# A minibinder against a MIP18 family-like domain

The binder covers a surface of helices and adjoining loops, where exposed hydrophobic side chains lie among polar and charged ones. This surface belongs to a MIP18 family-like domain-containing protein from Rhodospirillaceae.

Target sequence: MSKPAYFPDDGLGLNDFLRAGTLDVPEPDWIHVRTPLSKIEYPLDVEATRSAVLDNLTLVFDPELPVNIVELGLIYRVEVSPEGKVEIDMTLTAPNCPVAGSMPAIVERGAAVVPGVTEAKVNLTWSPAWSIERASEDARLALGM

The binder has 63 residues and meets the target with two helices.

Starting sequence: SRERLERLIRKYARLKRKAEDMYNDYVDNNGPDDPEYAIDIAFFSEQAANLAKQIETLERMLQ

The two are predicted to dock like this:
């Protein structure tokens, strides 16, 4: 599936915002999440940072299911650069979920609170599709499976 | 089953304590209003509040 290519690059005009409700979700891009903390030394320990990101994401629950997004298998990839850039590929349990626009921001914050992380990018993807086989055994028990 | 529900409540309680411990660590070491740690404080407090709601819901199901 090709991605939409028609997002205005130079920001929203008020007219665009008021048009007949056809505002599309922008393509994900790197977001500067915070200035490095004063005590952080670079380059980062990439493996330790990746683990810390995943640990924080175990605190983030699916908006509809009583299971965190890591145990549901919604996190497909976490990559960390030595310079503190974190890229995450994730999905949701159903396409067109009403909260689809809010989950990337929550995941970005979970990465941002890891010491040394300064930039984050969350790619919301639907390929491969999520299925229950991606969920951990604990998650399936919590869902009654 | 009641046993599975009790296990889920205990797991959520452990996650909530983790979030609360992180929140308290940032507040105790840096103060509640330090702008350098505002993102950290907000993230952990929001997740702890969400977990508290899930625990309350599950506990009502046991009654």
């Amino acid at each position: 599936m090709s991605k939409p290519a028609y997002f205005p690059d130079d920001g929203l005009g008020l007219n665009d915002f008021l048009r007949a409700g056809t505002l599309d979700v922008p393509e994900p891009d790197w977001i500067h999440v915070r200035t490095p903390l004063s005590k952080i030394e670079y380059p980062l320990d990439v493996e330790a940072t990746r683990s810390a990101v995943l640990d924080n994401l175990t605190l983030v629950f699916d908006p509809e299911l009583p299971v965190n997004i890591v145990e549901l298998g919604l996190i497909y990839r976490v990559e960390v650069s030595p310079e503190g850039k974190v890229e995450i590929d994730m999905t949701l349990t159903a396409p067109n979920c009403p909260v689809a626009g809010s989950m990337p921001a929550i995941v970005e914050r979970g990465a941002a609170v890891v010491p040394g992380v300064t930039e984050a990018k969350v790619n919301l993807t639907w390929s491969p599709a999520w299925s229950i086989e991606r969920a951990s055994e604990d998650a399936r028990l919590a869902l009654g499976m | 089953s009641r046993e599975r529900l009790e296990r889920l409540i205990r797991k959520y309680a452990r996650l909530k304590r983790k979030a609360e411990d992180m929140y308290n660590d940032y507040v105790d070491n840096n103060g509640p209003d330090d702008p350098e740690y505002a993102i950290d404080i907000a993230f952990f407090s929001e997740q702890a509040a969400n977990l508290a709601k899930q625990i309350e819901t599950l506990e009502r199901m046991l009654q």

Every structure and outcome here comes from computation, and no binding was measured. Each candidate is made from the best design so far, the incumbent, and compared with it.

## The target-facing sides of both helices

What follows from changing binder lysine 11 to isoleucine and phenylalanine 43 to isoleucine? The pair is disfavored by the calculation. In the incumbent, Lys11 on helix 1 forms salt bridges with target Glu71 and Asp138, while Phe43 on helix 2 rests against target Val60, Arg109, Gly110 and Val113. Isoleucine offers neither a charge nor a ring, so either loss could matter. The candidate cannot be placed reliably on the target.

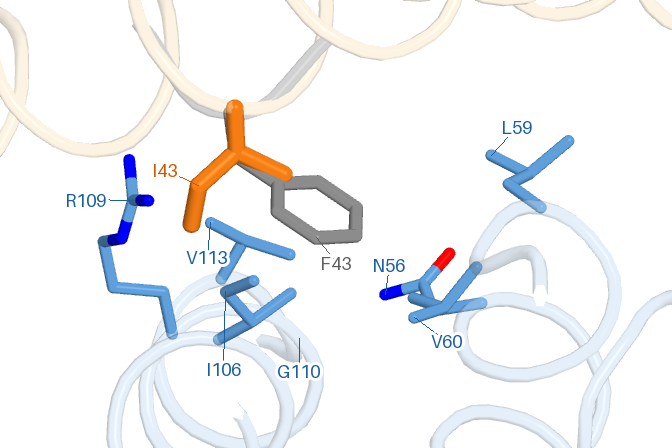
Phenylalanine 43 (gray) to isoleucine (orange), overlaid on the incumbent's pose, with target residues including Val60, Arg109, Gly110 and Val113 in blue. Dashes in these pictures mark polar contacts in a single prediction; the discussion ignores those that don't recur across predictions.

How does leucine 51 to alanine, on binder helix 2, fare? It comes out about level. Leucine lies against target Phe61, which alanine scarcely reaches. The binder shifts, losing its contacts from Leu8 to target Ala142 and from Asp40 to target Arg34. New ones may compensate: binder Asn50 meets target Phe61, binder Tyr12 hydrogen-bonds to target Asn68, and binder Lys18 pairs with target Asp55.

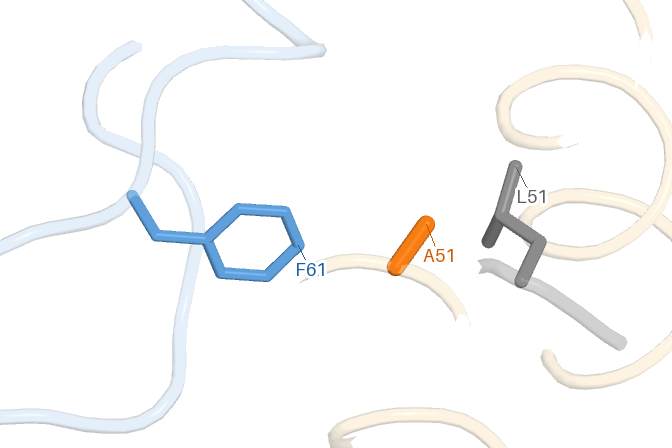
Leucine 51 to alanine, beside target Phe61.

What about glutamate 46 to glutamine with glutamine 47 to isoleucine, on the same helix? The calculation disfavors this candidate. Position 46 has no lasting target contact in either form, and position 47 touches target Leu59 in both. As the pose moves, binder Phe43 trades target Val113 for Ile106, and binder Leu8 gains target Leu141. The branched isoleucine may seat the helix differently, though this pair alone cannot show that.

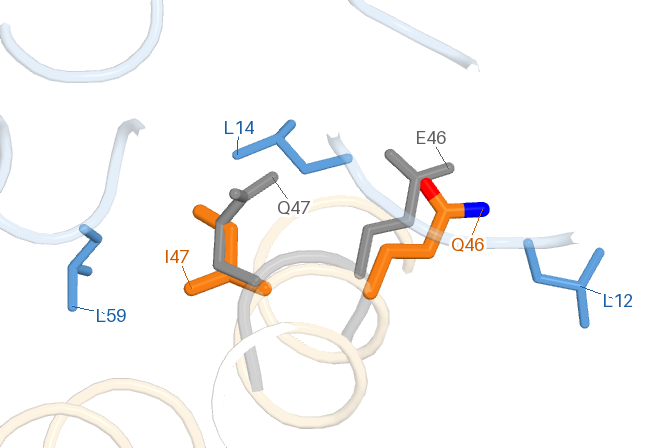
Glutamine 47 to isoleucine and glutamate 46 to glutamine, with the old binder overlaid on the new pose, near target Leu12, Leu14 and Leu59.

Does aspartate 40 to phenylalanine, early in binder helix 2, make a difference? The calculation has no real preference. Aspartate forms a salt bridge with target Arg34 and touches Val113, whereas phenylalanine lies against target Ala112 and Val113. Added hydrophobic contact may roughly repay the lost charge pair.

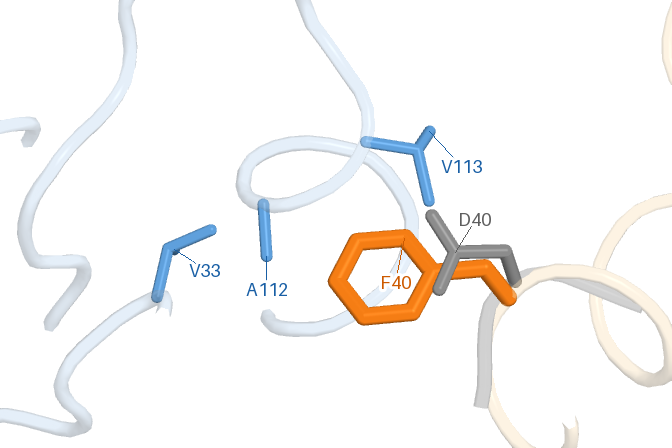
Aspartate 40 to phenylalanine, with the old binder overlaid on the new pose, near target Val33, Ala112 and Val113.

## Aromatic side chains at the interface

What happens on changing binder phenylalanine 43 to tyrosine? The candidate is neither favored nor disfavored. The ring stays against target Val60, Arg109 and Gly110, exchanges Val113 for Leu14, and adds a hydrogen bond to Asn56. The pose shifts, with gains such as a salt bridge from binder Asp40 to target Arg109 and losses such as binder Phe44's contact with target Leu59. These appear to balance.

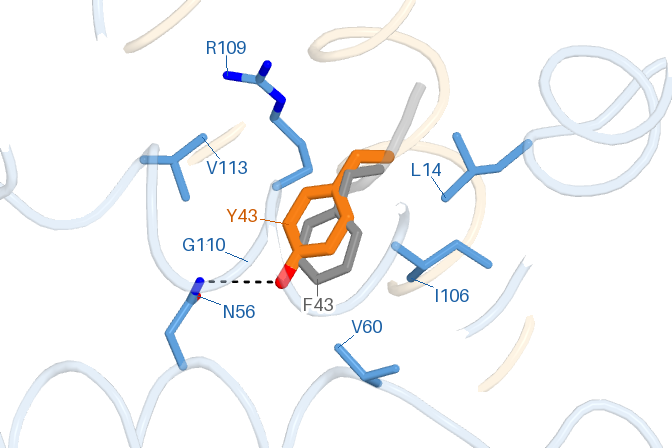
Phenylalanine 43 to tyrosine, with the old binder overlaid on the new pose, near target Leu14, Asn56, Val60, Arg109 and Gly110.

How does binder glutamate 46 to glutamine do alone? It leaves the ranking essentially unchanged. Neither side chain holds a contact with the target. This suggests that the earlier pair suffered from glutamine 47 to isoleucine, alone or in combination.

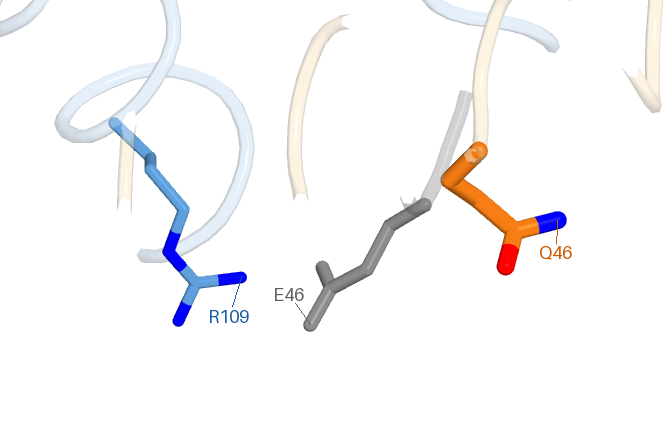
Glutamate 46 to glutamine, near target Arg109.

What comes of tyrosine 12 to arginine, on binder helix 1? This replacement is disfavored by the calculation. Tyrosine leans on target Phe61 and hydrogen-bonds to the backbone of Pro66, while arginine forms a salt bridge with target Glu71. Other charge pairs appear, but binder Leu15 and Phe44 lose target Leu59, and binder Phe43 loses target Val113. Salt bridges seem a poor exchange for this hydrophobic packing.

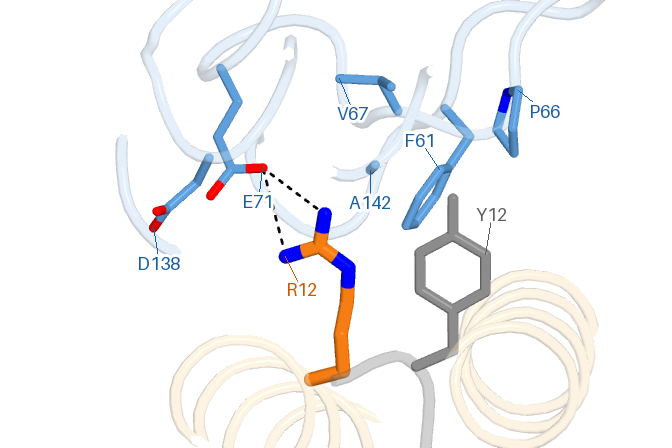
Tyrosine 12 to arginine, near target Phe61, Pro66, Glu71 and Asp138.

Where does binder phenylalanine 43 to threonine rank? It is disfavored. No dependable pose emerges, so its contacts are unknown. Threonine is probably too small to cover target Val60, Arg109, Gly110 and Val113, where glycine's lack of a side chain leaves room for a ring.

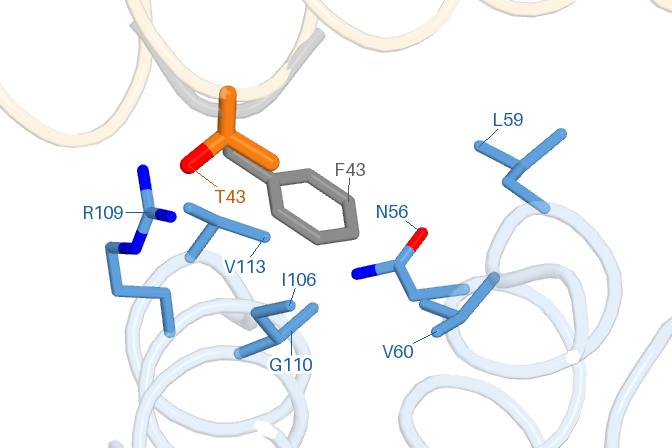
Phenylalanine 43 to threonine, overlaid on the incumbent's pose, near target Val60, Arg109, Gly110 and Val113.

And binder phenylalanine 43 to aspartate? The calculation strongly disfavors it, and its placement is again uncertain. Although target Arg109 is nearby, aspartate would bring a charge to the largely nonpolar patch that the ring covers. The cost of stripping water from that charge may explain why it fares worse than threonine.

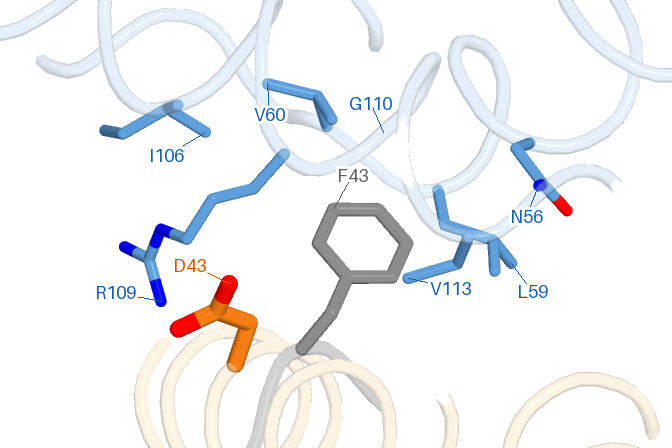
Phenylalanine 43 to aspartate, overlaid on the incumbent's pose, near target Val60, Ile106, Arg109 and Val113.

## The rim of the interface

What results from asparagine 30 to tyrosine on binder helix 1, with aspartate 40 to glutamine on helix 2? This candidate is strongly favored by the calculation and becomes the incumbent, carrying both replacements forward. Position 30 has no persistent target contact before or after. Gln40 keeps target Val113 but gives up the salt bridge with Arg34, and binder Leu8 gains target Leu141. These modest changes do not explain so large a gain, and neither replacement can be credited alone.

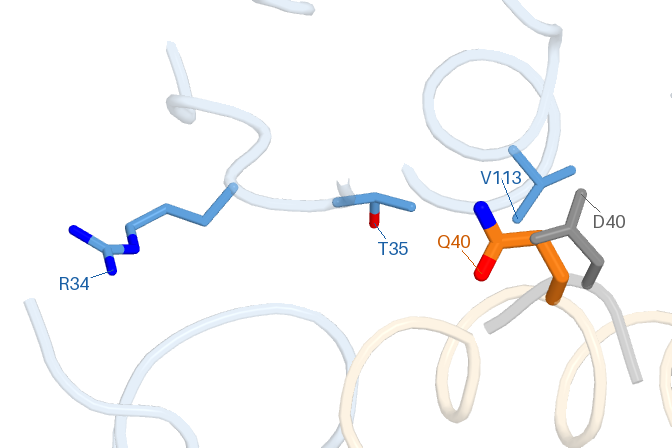
Aspartate 40 to glutamine, near target Arg34, Thr35 and Val113.

How do glutamate 36 to tyrosine, in the binder's loop, and glutamate 46 to aspartate fare together? They are disfavored. Glu36 only grazes target Thr35, tyrosine just brushes target Tyr6 and Arg34, and binder position 46 stays unengaged. The contacts offer little explanation, although aspartate generally suits a helix less well than glutamate.

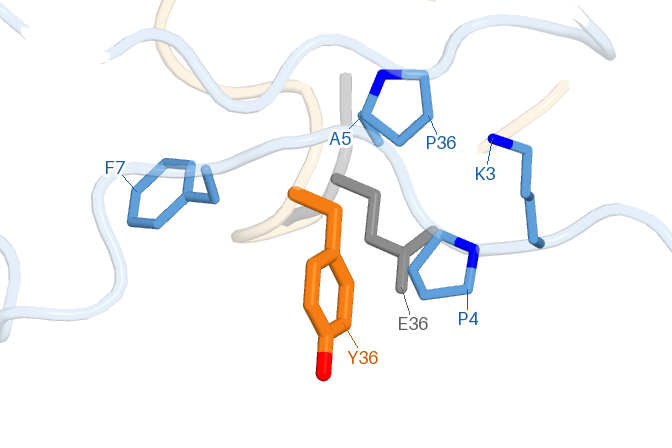
Glutamate 36 to tyrosine, near target Lys3, Pro4, Ala5, Phe7 and Pro36.

What of lysine 18 to serine on binder helix 1, with glutamate 46 to leucine? The calculation disfavors the combination. Serine loses the salt bridge that Lys18 makes with target Asp55 in this incumbent, and Leu46, like the glutamate, finds no steady partner. Binder Tyr37 and Ile39 gain target Pro36 and Phe7, respectively. The lost charge pair or an exposed leucine could be responsible.

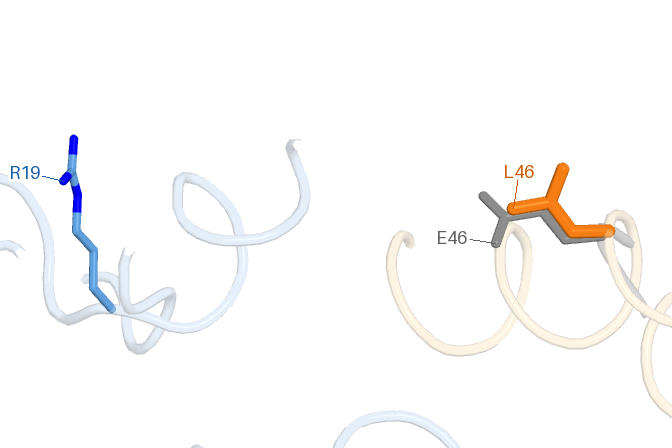
Glutamate 46 to leucine, near target Arg19.

Does glutamine 54 to alanine, late in binder helix 2, alter the ranking? The two designs are about even, so glutamine stays. Both side chains touch target Phe61 and Pro66, suggesting that the atoms nearest the backbone supply the contact and the amide adds little.

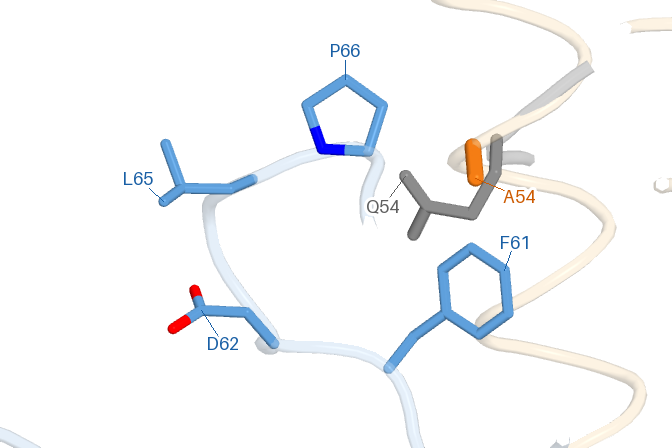
Glutamine 54 to alanine, near target Phe61, Asp62, Leu65 and Pro66.

## The middle of helix 2 and the neighboring stretch of helix 1

What does phenylalanine 44 to tyrosine do on binder helix 2? It is favored by the calculation and joins the incumbent. The pose shifts, but the ring keeps its contacts with target Asn56, Leu59 and Val113 and now also hydrogen-bonds to Asn56. Tyrosine plausibly suits this boundary between nonpolar and polar surface because it can serve both.

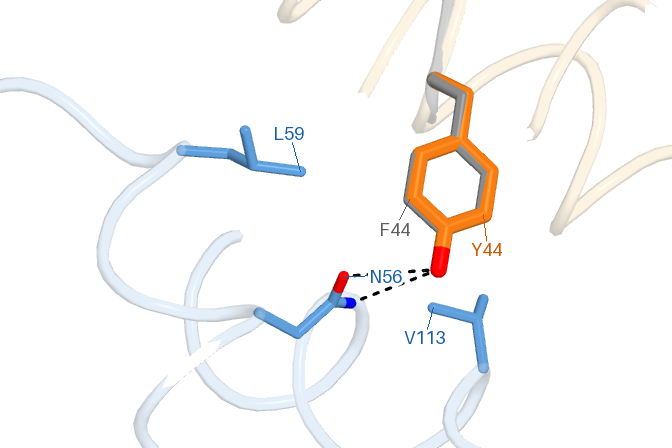
Phenylalanine 44 to tyrosine, with the old binder overlaid on the new pose, near target Asn56, Leu59 and Val113.

How does binder leucine 51 to histidine compare? It is strongly disfavored. Histidine keeps target Phe61 and adds Leu59. The binder moves, gaining contacts with target Leu141 and Leu37 while its own Leu58 leaves target Ala142. Touching more residues does not help here, perhaps because histidine's polar nitrogens lack partners on this hydrophobic patch.

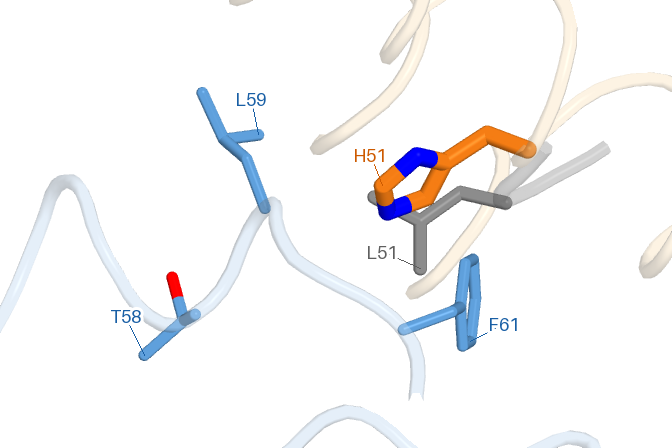
Leucine 51 to histidine, near target Thr58, Leu59 and Phe61.

What is the effect of tyrosine 23 to asparagine with aspartate 28 to tyrosine, both on binder helix 1? The calculation disfavors them by a wide margin. Neither position steadily engages the target before or after, yet the pose shifts and binder Leu8 loses target Leu141. Direct contacts leave the size of the drop unexplained, so an effect on the binder's own fold is possible.

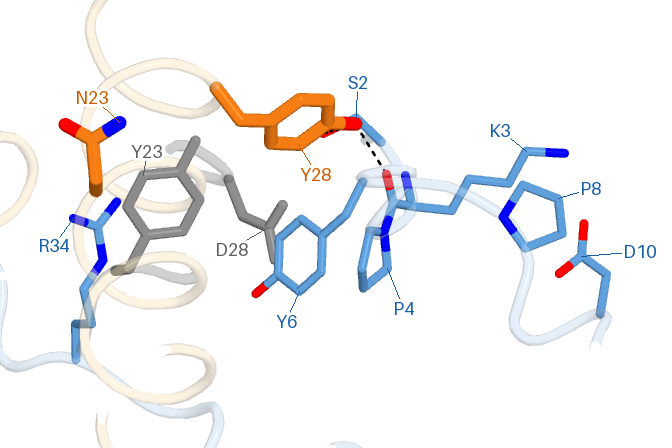
Aspartate 28 to tyrosine and tyrosine 23 to asparagine, with target residues including Lys3, Tyr6, Asp10 and Arg34.

Where does binder leucine 51 to isoleucine stand? Favored by the calculation, it becomes the incumbent. Leucine touches target Phe61, whereas isoleucine reaches both Leu59 and Phe61. In the shifted pose, binder Leu15 gains target Phe61 and binder Lys18 gains target Leu59, while binder Gln54 loses target Pro66. Histidine reaches the same target residues as isoleucine, so the benefit probably depends on a nonpolar side chain of suitable shape.

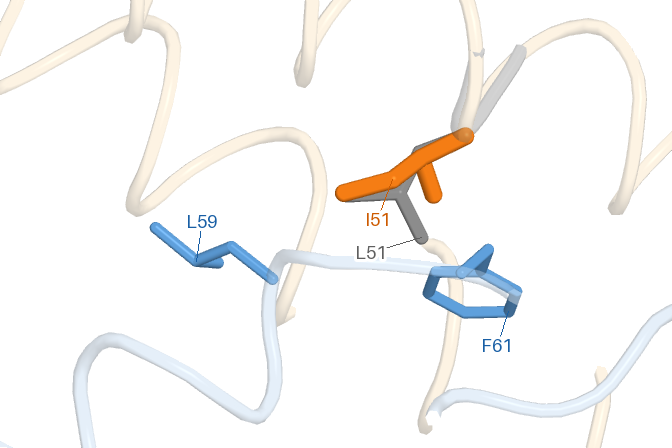
Leucine 51 to isoleucine, with the old binder overlaid on the new pose, beside target Leu59 and Phe61.

## The whole interface

This candidate is the best of the series, strongly favored over the start and with a confidently predicted interface. It carries asparagine 30 to tyrosine, aspartate 40 to glutamine, phenylalanine 44 to tyrosine and leucine 51 to isoleucine.

Final sequence: SRERLERLIRKYARLKRKAEDMYNDYVDNYGPDDPEYAIQIAFYSEQAANIAKQIETLERMLQ

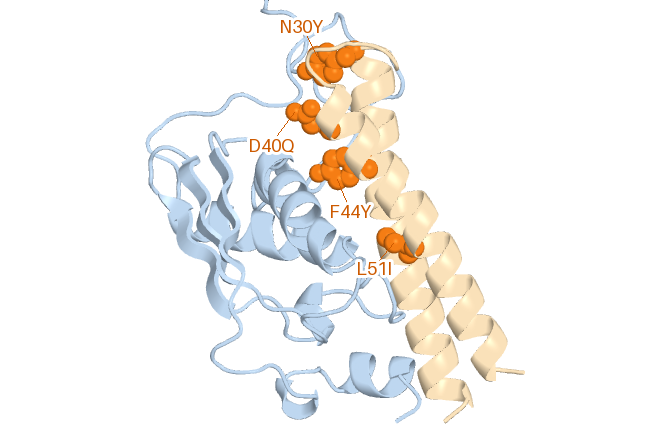
The final complex, with the target pale blue, the binder pale orange and the side chains that differ from the start as orange spheres.

The predictions favor a binder that covers target Leu59, Phe61 and the patch around Gly110 with aromatic and aliphatic side chains. Binder position 43 calls for a ring, with phenylalanine and tyrosine about equal. Tyrosine is preferred over phenylalanine at 44 and over arginine at 12, and in both places it combines packing with a hydrogen bond. Isoleucine leads at 51, where leucine and alanine are tolerated, while glutamine appears preferable to isoleucine at 47.

Around this center, the favored design keeps binder Lys11 paired with target Glu71 and Asp138, retains its own Lys18, Tyr23 and Asp28, and includes Tyr30 with Gln40, although the evidence for all of these comes from paired replacements. The predictions argue against small or charged side chains at binder position 43, histidine at 51, and trading hydrophobic packing for salt bridges. They also caution against assuming that a position without target contacts can be changed freely.